The target is a DUF3347 domain-containing protein from Flavobacterium.

Target sequence: MKNLIIAFSLFFAVGASAQAKKQLTPAKATPKAAVVAAPKLTNLEKAQKNVADLNAFIPLSAEKQATFTELFTTKYKMLEGAGDSADRKQIISYQIARKIEASIDAESFEKIKSNETLFQKLTN

Starting nanobody (VHH), numbered sequentially along the chain: EVQLVESGGGLVQAGGSLRLSCVASGITISNDFMAWYRQPPGNERDWVATILGEETFYADSVKGRFTVSRDNAKNTLYLQMNSLEPEDTATYYCWDFDNSIWGQGTLVTVSS

Predicted complex (target, then binder):
């Protein structure tokens, strides 16, 4: 039951997130110009790129990939909520780094930290 | 044996308040990365608030109205919801990243 709810929510958020971002705040963030530009990446799509980059560097089980997808999706949501606050973004980055560290073995984490480009992508 | 159980949902008039609880059993949540999500009827699950260490983060739609907190002695995560609007109607889910677990949800209905 719980795993079904999580899987259903995470998987189907992709289909709606790309074109239906207005489901989240349909009336509050009305754009001034009705520009139908190329869709920006959703938070889920950004998170999936984070997981793909991480998995290519340090292979992850399918279960770990799903777990990190949830983490990175939430990271991007929190970064949006932080607005222009550099202090709050730094707190988010620090805490995400700590959660990555707690979620993998120490050798793998040291490799990720040594790859500064990847590390910055995963934590920001 | 390991579970998160939400409670405190119900029917409330717009402008009212509710306090949701998420009680953990089989695990200790004291330093966990935890969040509240909500799923409005017929819509996708949407992020509401996160507690991470002593820091809290909120979706723009709930800032100033909702407060997430944690009581380690009771092993419970809370969501205080004030100034409720009909758009807040949803099933609210508690999530714990560290243990990779979701609660089963509690329904909040806000009538106009």

All structures and binding effects here are computational predictions, with no experimental measurements behind them.

The first design makes F57Y in CDR2 of the starting nanobody, where F57 rests against target M78, R88 and I92. When F57Y is modeled, the complex is strongly destabilized, so the starting sequence remains the template, the best design so far. The variant cannot be placed reliably on the target. Tyrosine adds only a hydroxyl, which suggests that the site has little tolerance for extra length or polarity at the ring's tip.

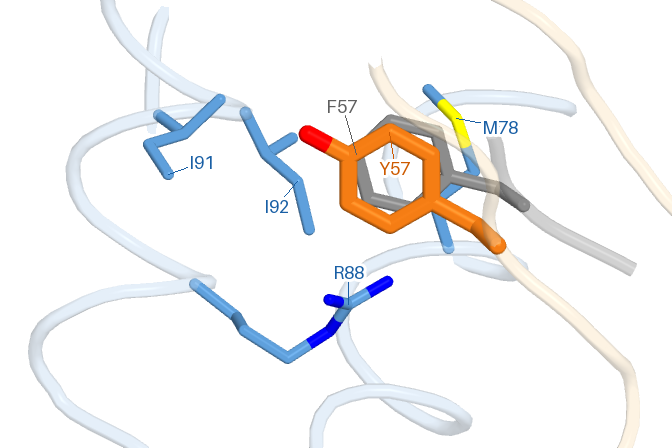
F57Y, with the old side chain in gray, the new one in orange, and target M78, R88, I91 and I92 in blue. Throughout, dashed lines are the polar contacts of just the one model drawn; only those that persist from model to model count as bonds in the text.

E55Y replaces a CDR2 glutamate that lies against target I91. By the model's reckoning, this variant is a stronger binder than the template, and E55Y is carried forward. Y55 still contacts target I91, and the binder shifts its position. An aromatic ring is probably a better partner for isoleucine than a charged carboxylate is.

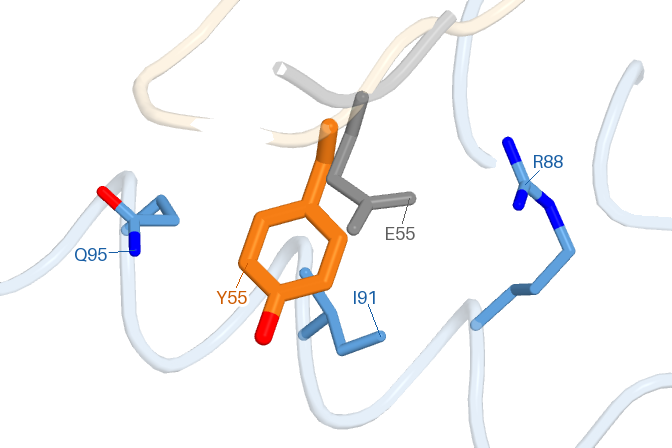
E55Y beside target R88, I91 and Q95.

W95L changes a CDR3 tryptophan that hydrogen-bonds to target E70 and packs against both E70 and T74. The prediction for W95L is a large regression from the template. No dependable binding pose emerges. Leucine has neither the indole NH nor the broad ring face, and losing either could matter.

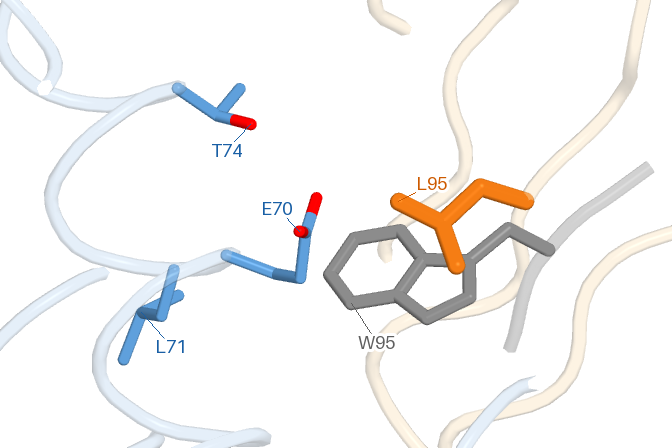
W95L with target E70, L71 and T74.

N31Q/F97Y alters two loops. In the template, N31 of CDR1 only grazes target K99, while F97 of CDR3 sits against target T67, L71 and K99. If we introduce N31Q/F97Y, the model shows much looser binding. Q31 finds no lasting contact, and Y97 keeps target L71 and K99 but loses T67. The binder moves, and its W95 no longer hydrogen-bonds to target E70. The new hydroxyl may displace CDR3, but the effects of the two mutations cannot be separated.

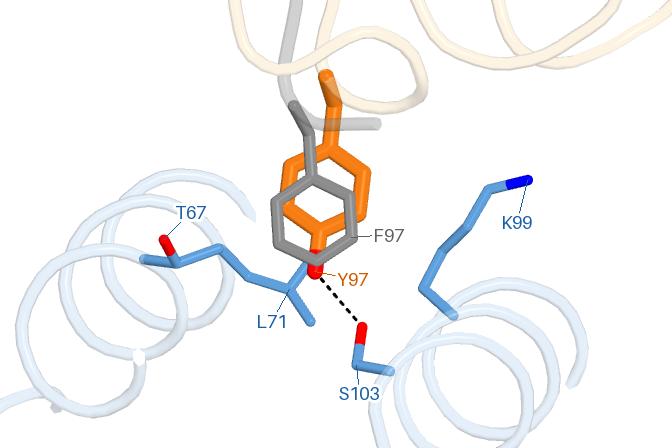
F97Y among target T67, L71, K99 and S103.

F57E puts a charge in place of the CDR2 ring that contacts target M78, R88 and I92. The change seems to hurt predicted binding badly. E57 forms a salt bridge with target R88 and touches M78 and A82, while binder Y55 takes up contact with target I92. The salt bridge apparently cannot repay the cost of removing a ring and setting a carboxylate among nonpolar side chains.

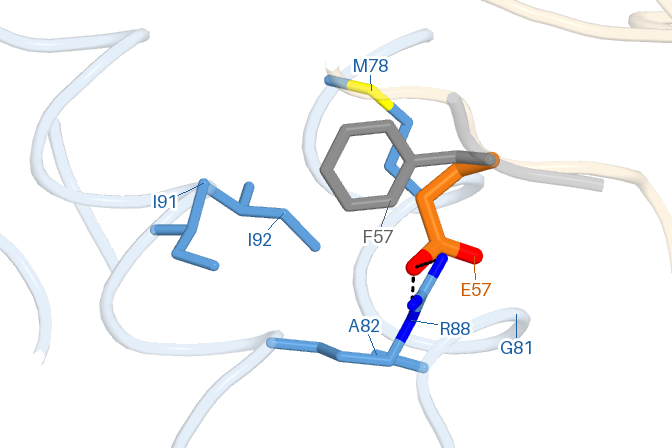
F57E with target M78, G81, A82, R88, I91 and I92.

F97Y/D98E changes neighbors in CDR3: F97 contacts target T67, L71 and K99, and D98 forms a salt bridge with that same lysine. When the pair is modeled, the complex is greatly destabilized relative to the template. The pose is too uncertain to assign contacts. Both mutations are conservative but lengthen a side chain, so either might disturb a close fit around target K99.

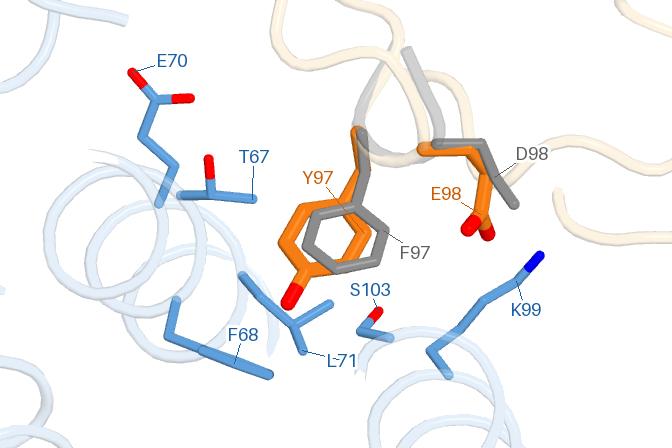
F97Y/D98E laid onto the template's pose, with target T67, F68, E70, L71, K99 and S103.

F97L removes the CDR3 ring that spans target T67, L71 and K99 while keeping the position hydrophobic. The model rates this variant a far weaker binder than the template. L97 reaches only target L71. Elsewhere, binder F33 loses target I96 and binder W102 loses its packing against target E70. Hydrophobicity alone appears insufficient, and the ring's reach may help seat the surrounding residues.

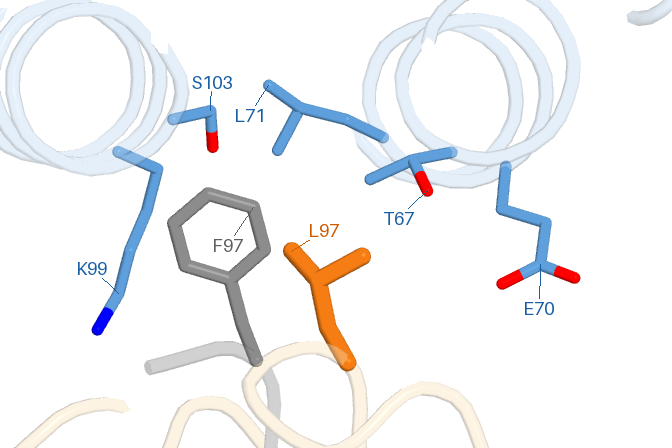
F97L near target T67, E70, L71, K99 and S103.

F57Y/S100Y places tyrosines at F57, which contacts target M78, R88 and I92, and at S100 in CDR3, which hydrogen-bonds to target T67. The computed result is a steep step down from the template. The model settles on no clear pose. F57Y alone has a similar effect on the starting sequence and could account for this, so little can be concluded about S100Y.

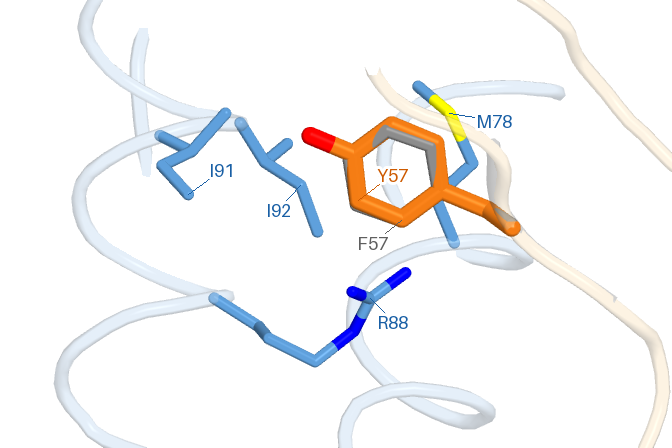
F57Y laid onto the template's pose, with target M78, R88, I91 and I92.

L52V shortens a CDR2 side chain that leans on target Q95. If we introduce L52V, we see much tighter predicted binding, and this design becomes the template, with E55Y retained. V52 keeps the contact with target Q95, and binder F57 now also reaches target I91. The compact, beta-branched valine may let the nearby ring settle more fully onto the target, although the visible change is small for so large a gain.

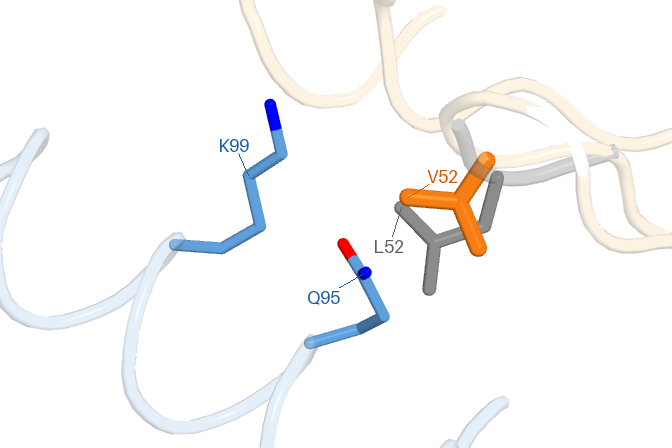
L52V beside target Q95 and K99.

N31D/E54G changes N31 in CDR1, which just brushes target K99, and E54 in CDR2, which has no persistent partner on the target. The pair seems to help in the model, and both mutations join the template. D31 makes a backbone hydrogen bond with target K99, while G54 remains out of steady contact. A negative charge near the lysine may be favorable, or glycine may ease the CDR2 turn, but neither mutation is tested alone.

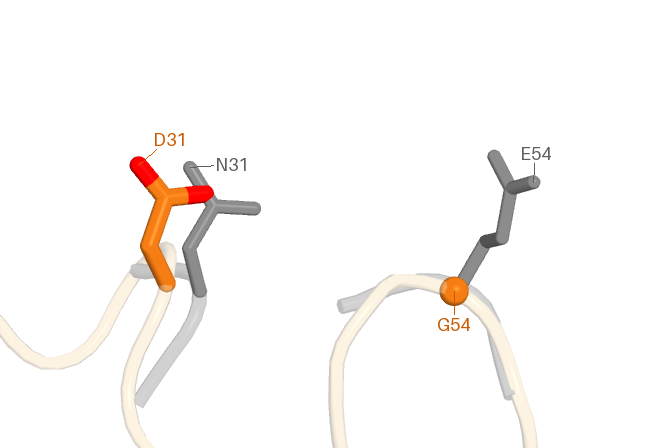
N31D/E54G, with the previous binder laid onto the new pose and no target residue near enough to draw.

F57L puts an aliphatic side chain in place of the CDR2 ring, which now covers target M78, R88, I91 and I92. Modeling F57L leaves the complex much less stable than the template's. L57 holds only target I92, and the backbone hydrogen bond between binder T56 and target R88 disappears. Leucine is probably too small to span the patch. Together with the tyrosine and glutamate results, this points to a need for a wholly nonpolar ring.

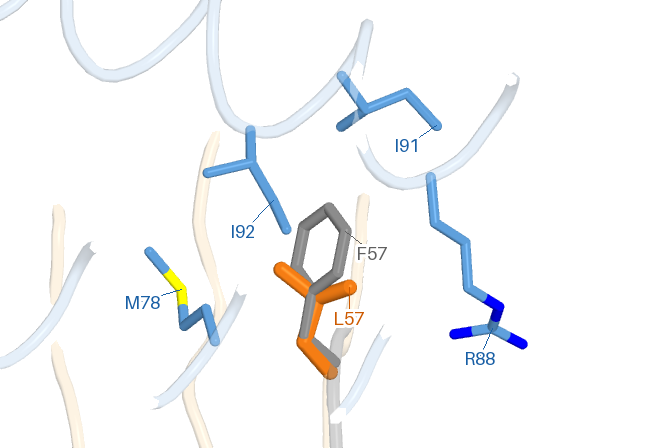
F57L among target M78, R88, I91 and I92.

T50G/F57L trims two CDR2 residues that share target M78, with F57 also touching target R88, I91 and I92. By the model's estimate, this variant binds far more weakly than the template. It has no well-defined position on the target. Both mutations take away side-chain surface that covers the methionine, but F57L is already damaging alone, so the cost of T50G is unknown.

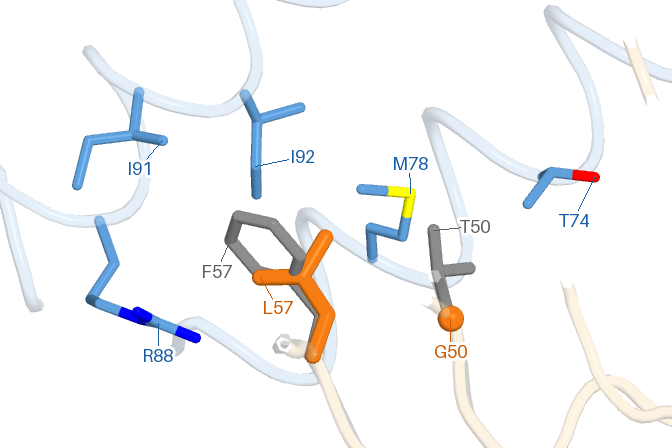
T50G/F57L laid onto the template's pose, with target T74, M78, R88, I91 and I92.

F33L changes a CDR1 ring nestled among target L71, T74, M78, I96 and K99. For F33L, the prediction is a regression from the template. L33 retains only target K99. The salt bridge from binder D46 to target K77 also goes, as do the contact of binder F57 with target I91 and the hydrogen bond from binder S100 to target T67. Such scattered losses suggest that the ring helps position the whole binding face.

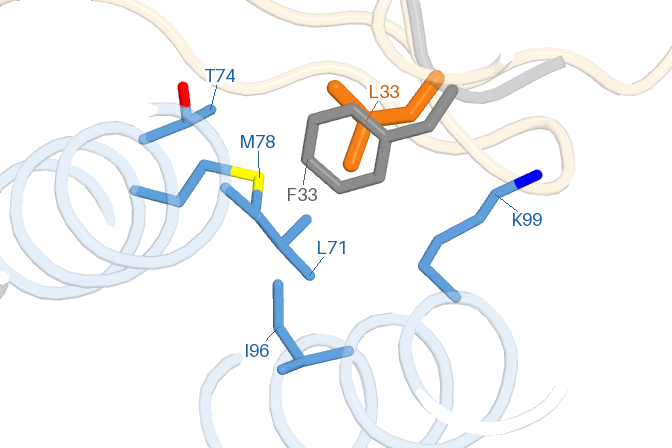
F33L with target L71, T74, M78, I96 and K99.

W95F substitutes a smaller aromatic for the CDR3 tryptophan that lies on target E70 and T74 and donates a hydrogen bond to E70. With W95F in place, the computed binding is much looser than the template's. The binder repositions, and F95 meets target F12 instead. Binder F33 trades target L71 and T74 for Q95, and binder D31 loses its bond to target K99. New contacts, a salt bridge from binder R45 to target E70 and packing of binder W47 against target T74, do not compensate. Since leucine also fares poorly, the site probably needs the indole's size, its NH, or both.

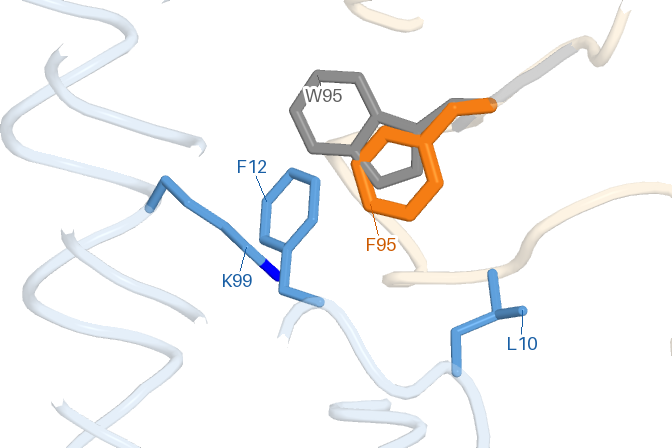
W95F, with the template laid onto the new pose, near target L10, F12 and K99.

F33W enlarges the CDR1 ring that fits among target L71, T74, M78, I96 and K99. The change seems to do serious harm to predicted binding. W33 touches target M78 and Q95 in a shifted pose. Binder Y55 gains a hydrogen bond to target D87 and contact with R88, but binder D60 comes close to the like-charged target E80. Binder D31 and K63 lose their hydrogen bonds to target K99 and G81, respectively, and binder F57 loses target I91. Tryptophan is likely too bulky for a space that leucine underfills.

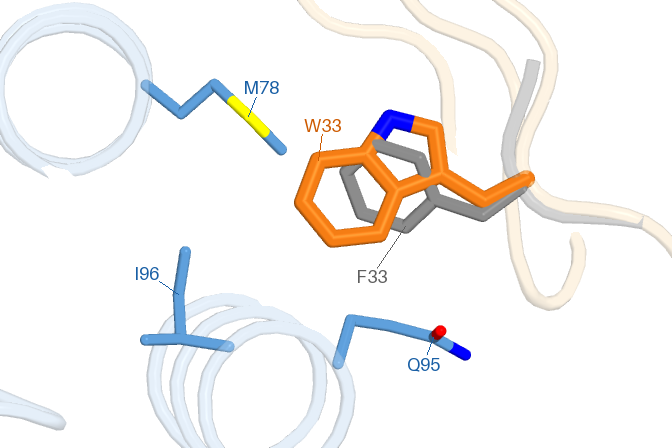
F33W, with the template laid onto the new pose, near target M78, Q95 and I96.

T50W/F97Y adds bulk at T50 in CDR2, which touches target M78, and at F97 in CDR3, now against target T67, F68, L71 and K99. When this design is modeled, the complex is severely destabilized. No trustworthy pose is found. Tryptophan may crowd the methionine, and the hydroxyl may suit the other patch poorly. Every design containing F97Y falls well short of its template, but each carries a second mutation, so the tyrosine cannot be singled out.

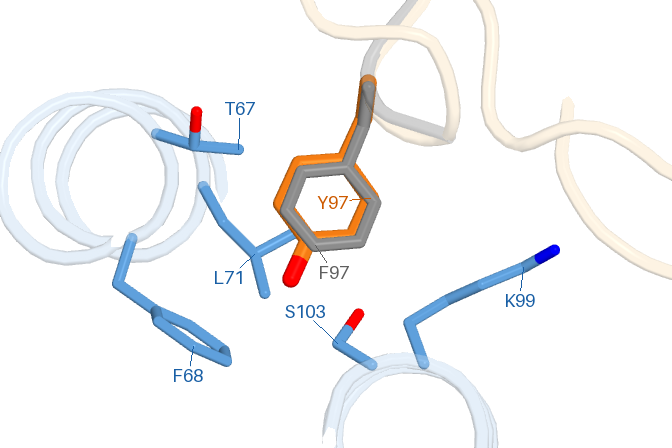
F97Y laid onto the template's pose, with target T67, F68, L71, K99 and S103.

V52F puts a ring at the CDR2 position that contacts target Q95. The model judges this variant a weaker binder than the template. F52 reaches target M78 and I91 as well as Q95, yet binder D31 loses its backbone hydrogen bond with target K99. Valine outperforms both leucine and phenylalanine, so a larger side chain here may interfere with how the rest of the binder sits, even while touching more of the target.

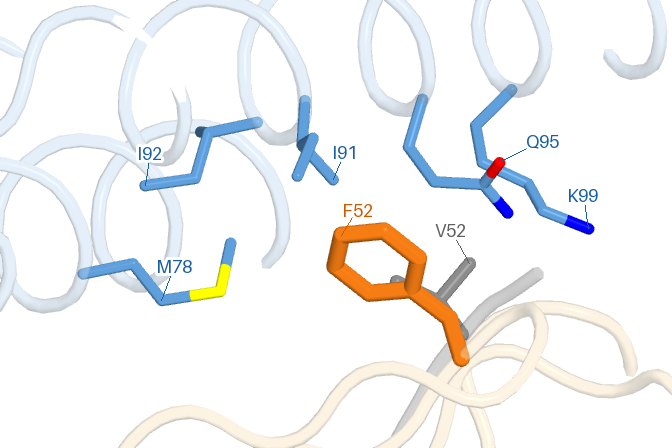
V52F among target M78, I91, I92, Q95 and K99.

G53P restricts the CDR2 backbone at a glycine that skims target Q95 and R98. The computed result is essentially no change from the template, which keeps its glycine. P53 lightly touches target Q95, the pose moves, and the bond between binder D31 and target K99 is lost. The loop evidently accommodates proline, and that hydrogen bond appears dispensable in this variant.

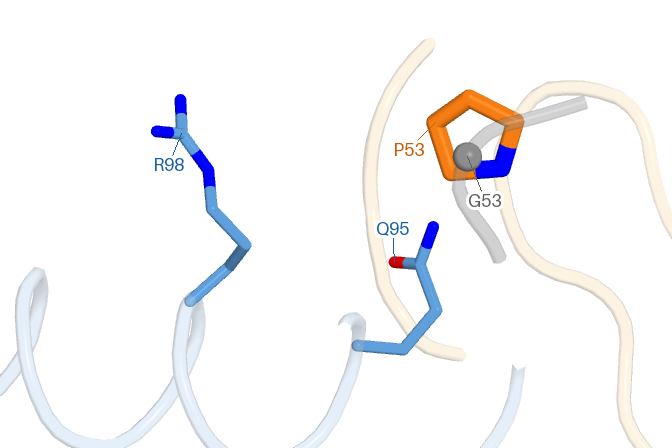
G53P beside target Q95 and R98.

Y55F removes the hydroxyl from the CDR2 ring lying on target I91. If we introduce Y55F, predicted binding holds about steady, and the template keeps Y55. F55 makes the same contact with target I91. This suggests that the earlier gain from E55Y comes from adding a ring or removing a charge, with little owed to the hydroxyl.

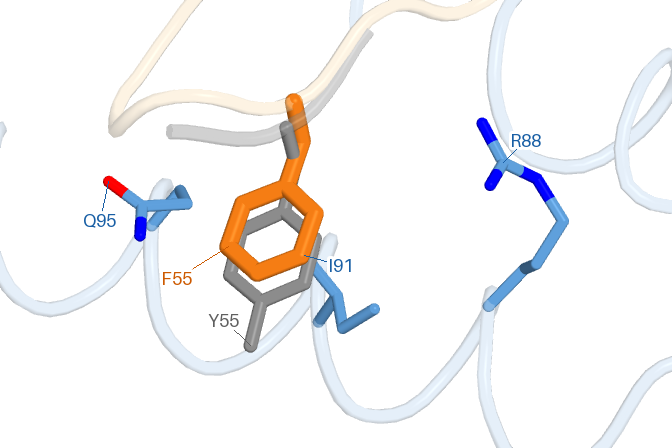
Y55F with target R88, I91 and Q95.

The best design overall is N31D/L52V/E54G/E55Y. It is predicted to bind far better than the starting nanobody, and its interface is modeled with confidence.

Final sequence: EVQLVESGGGLVQAGGSLRLSCVASGITISDDFMAWYRQPPGNERDWVATIVGGYTFYADSVKGRFTVSRDNAKNTLYLQMNSLEPEDTATYYCWDFDNSIWGQGTLVTVSS

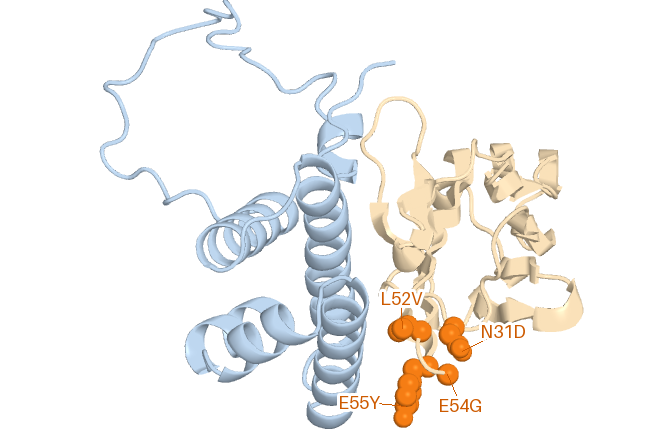
The whole final complex, with the target in pale blue, the binder in pale orange, and side chains that differ from the start as orange spheres.

On this helical target surface, the predictions favor a binder built around closely fitted aromatic side chains. Binder F33 fills the space among target L71, T74, M78, I96 and K99, binder F57 covers target M78, R88, I91 and I92, and binder F97 lies across target T67, F68, L71 and K99. Binder position 95 favors tryptophan, which combines packing with a hydrogen bond to target E70. Every design that changes one of these positions is predicted to bind more weakly.

Around that core, the predictions favor a compact valine at binder position 52, an uncharged ring at 55 against target I91, and D31 with G54, taken as a pair. The modeled interface also includes salt bridges from binder D46 and D98 to target K77 and K99, hydrogen bonds from binder Y37, S100 and W102 to target T74, T67 and E70, respectively, and packing of binder W47 and T50 against target M78, though no design isolates their value.

The predictions argue against shrinking the core rings to leucine, replacing W95 with phenylalanine, enlarging binder positions 33 or 52, and adding a hydroxyl or a negative charge at 57, even when a salt bridge results. They favor keeping the aromatic core intact and adjusting the loop residues beside it.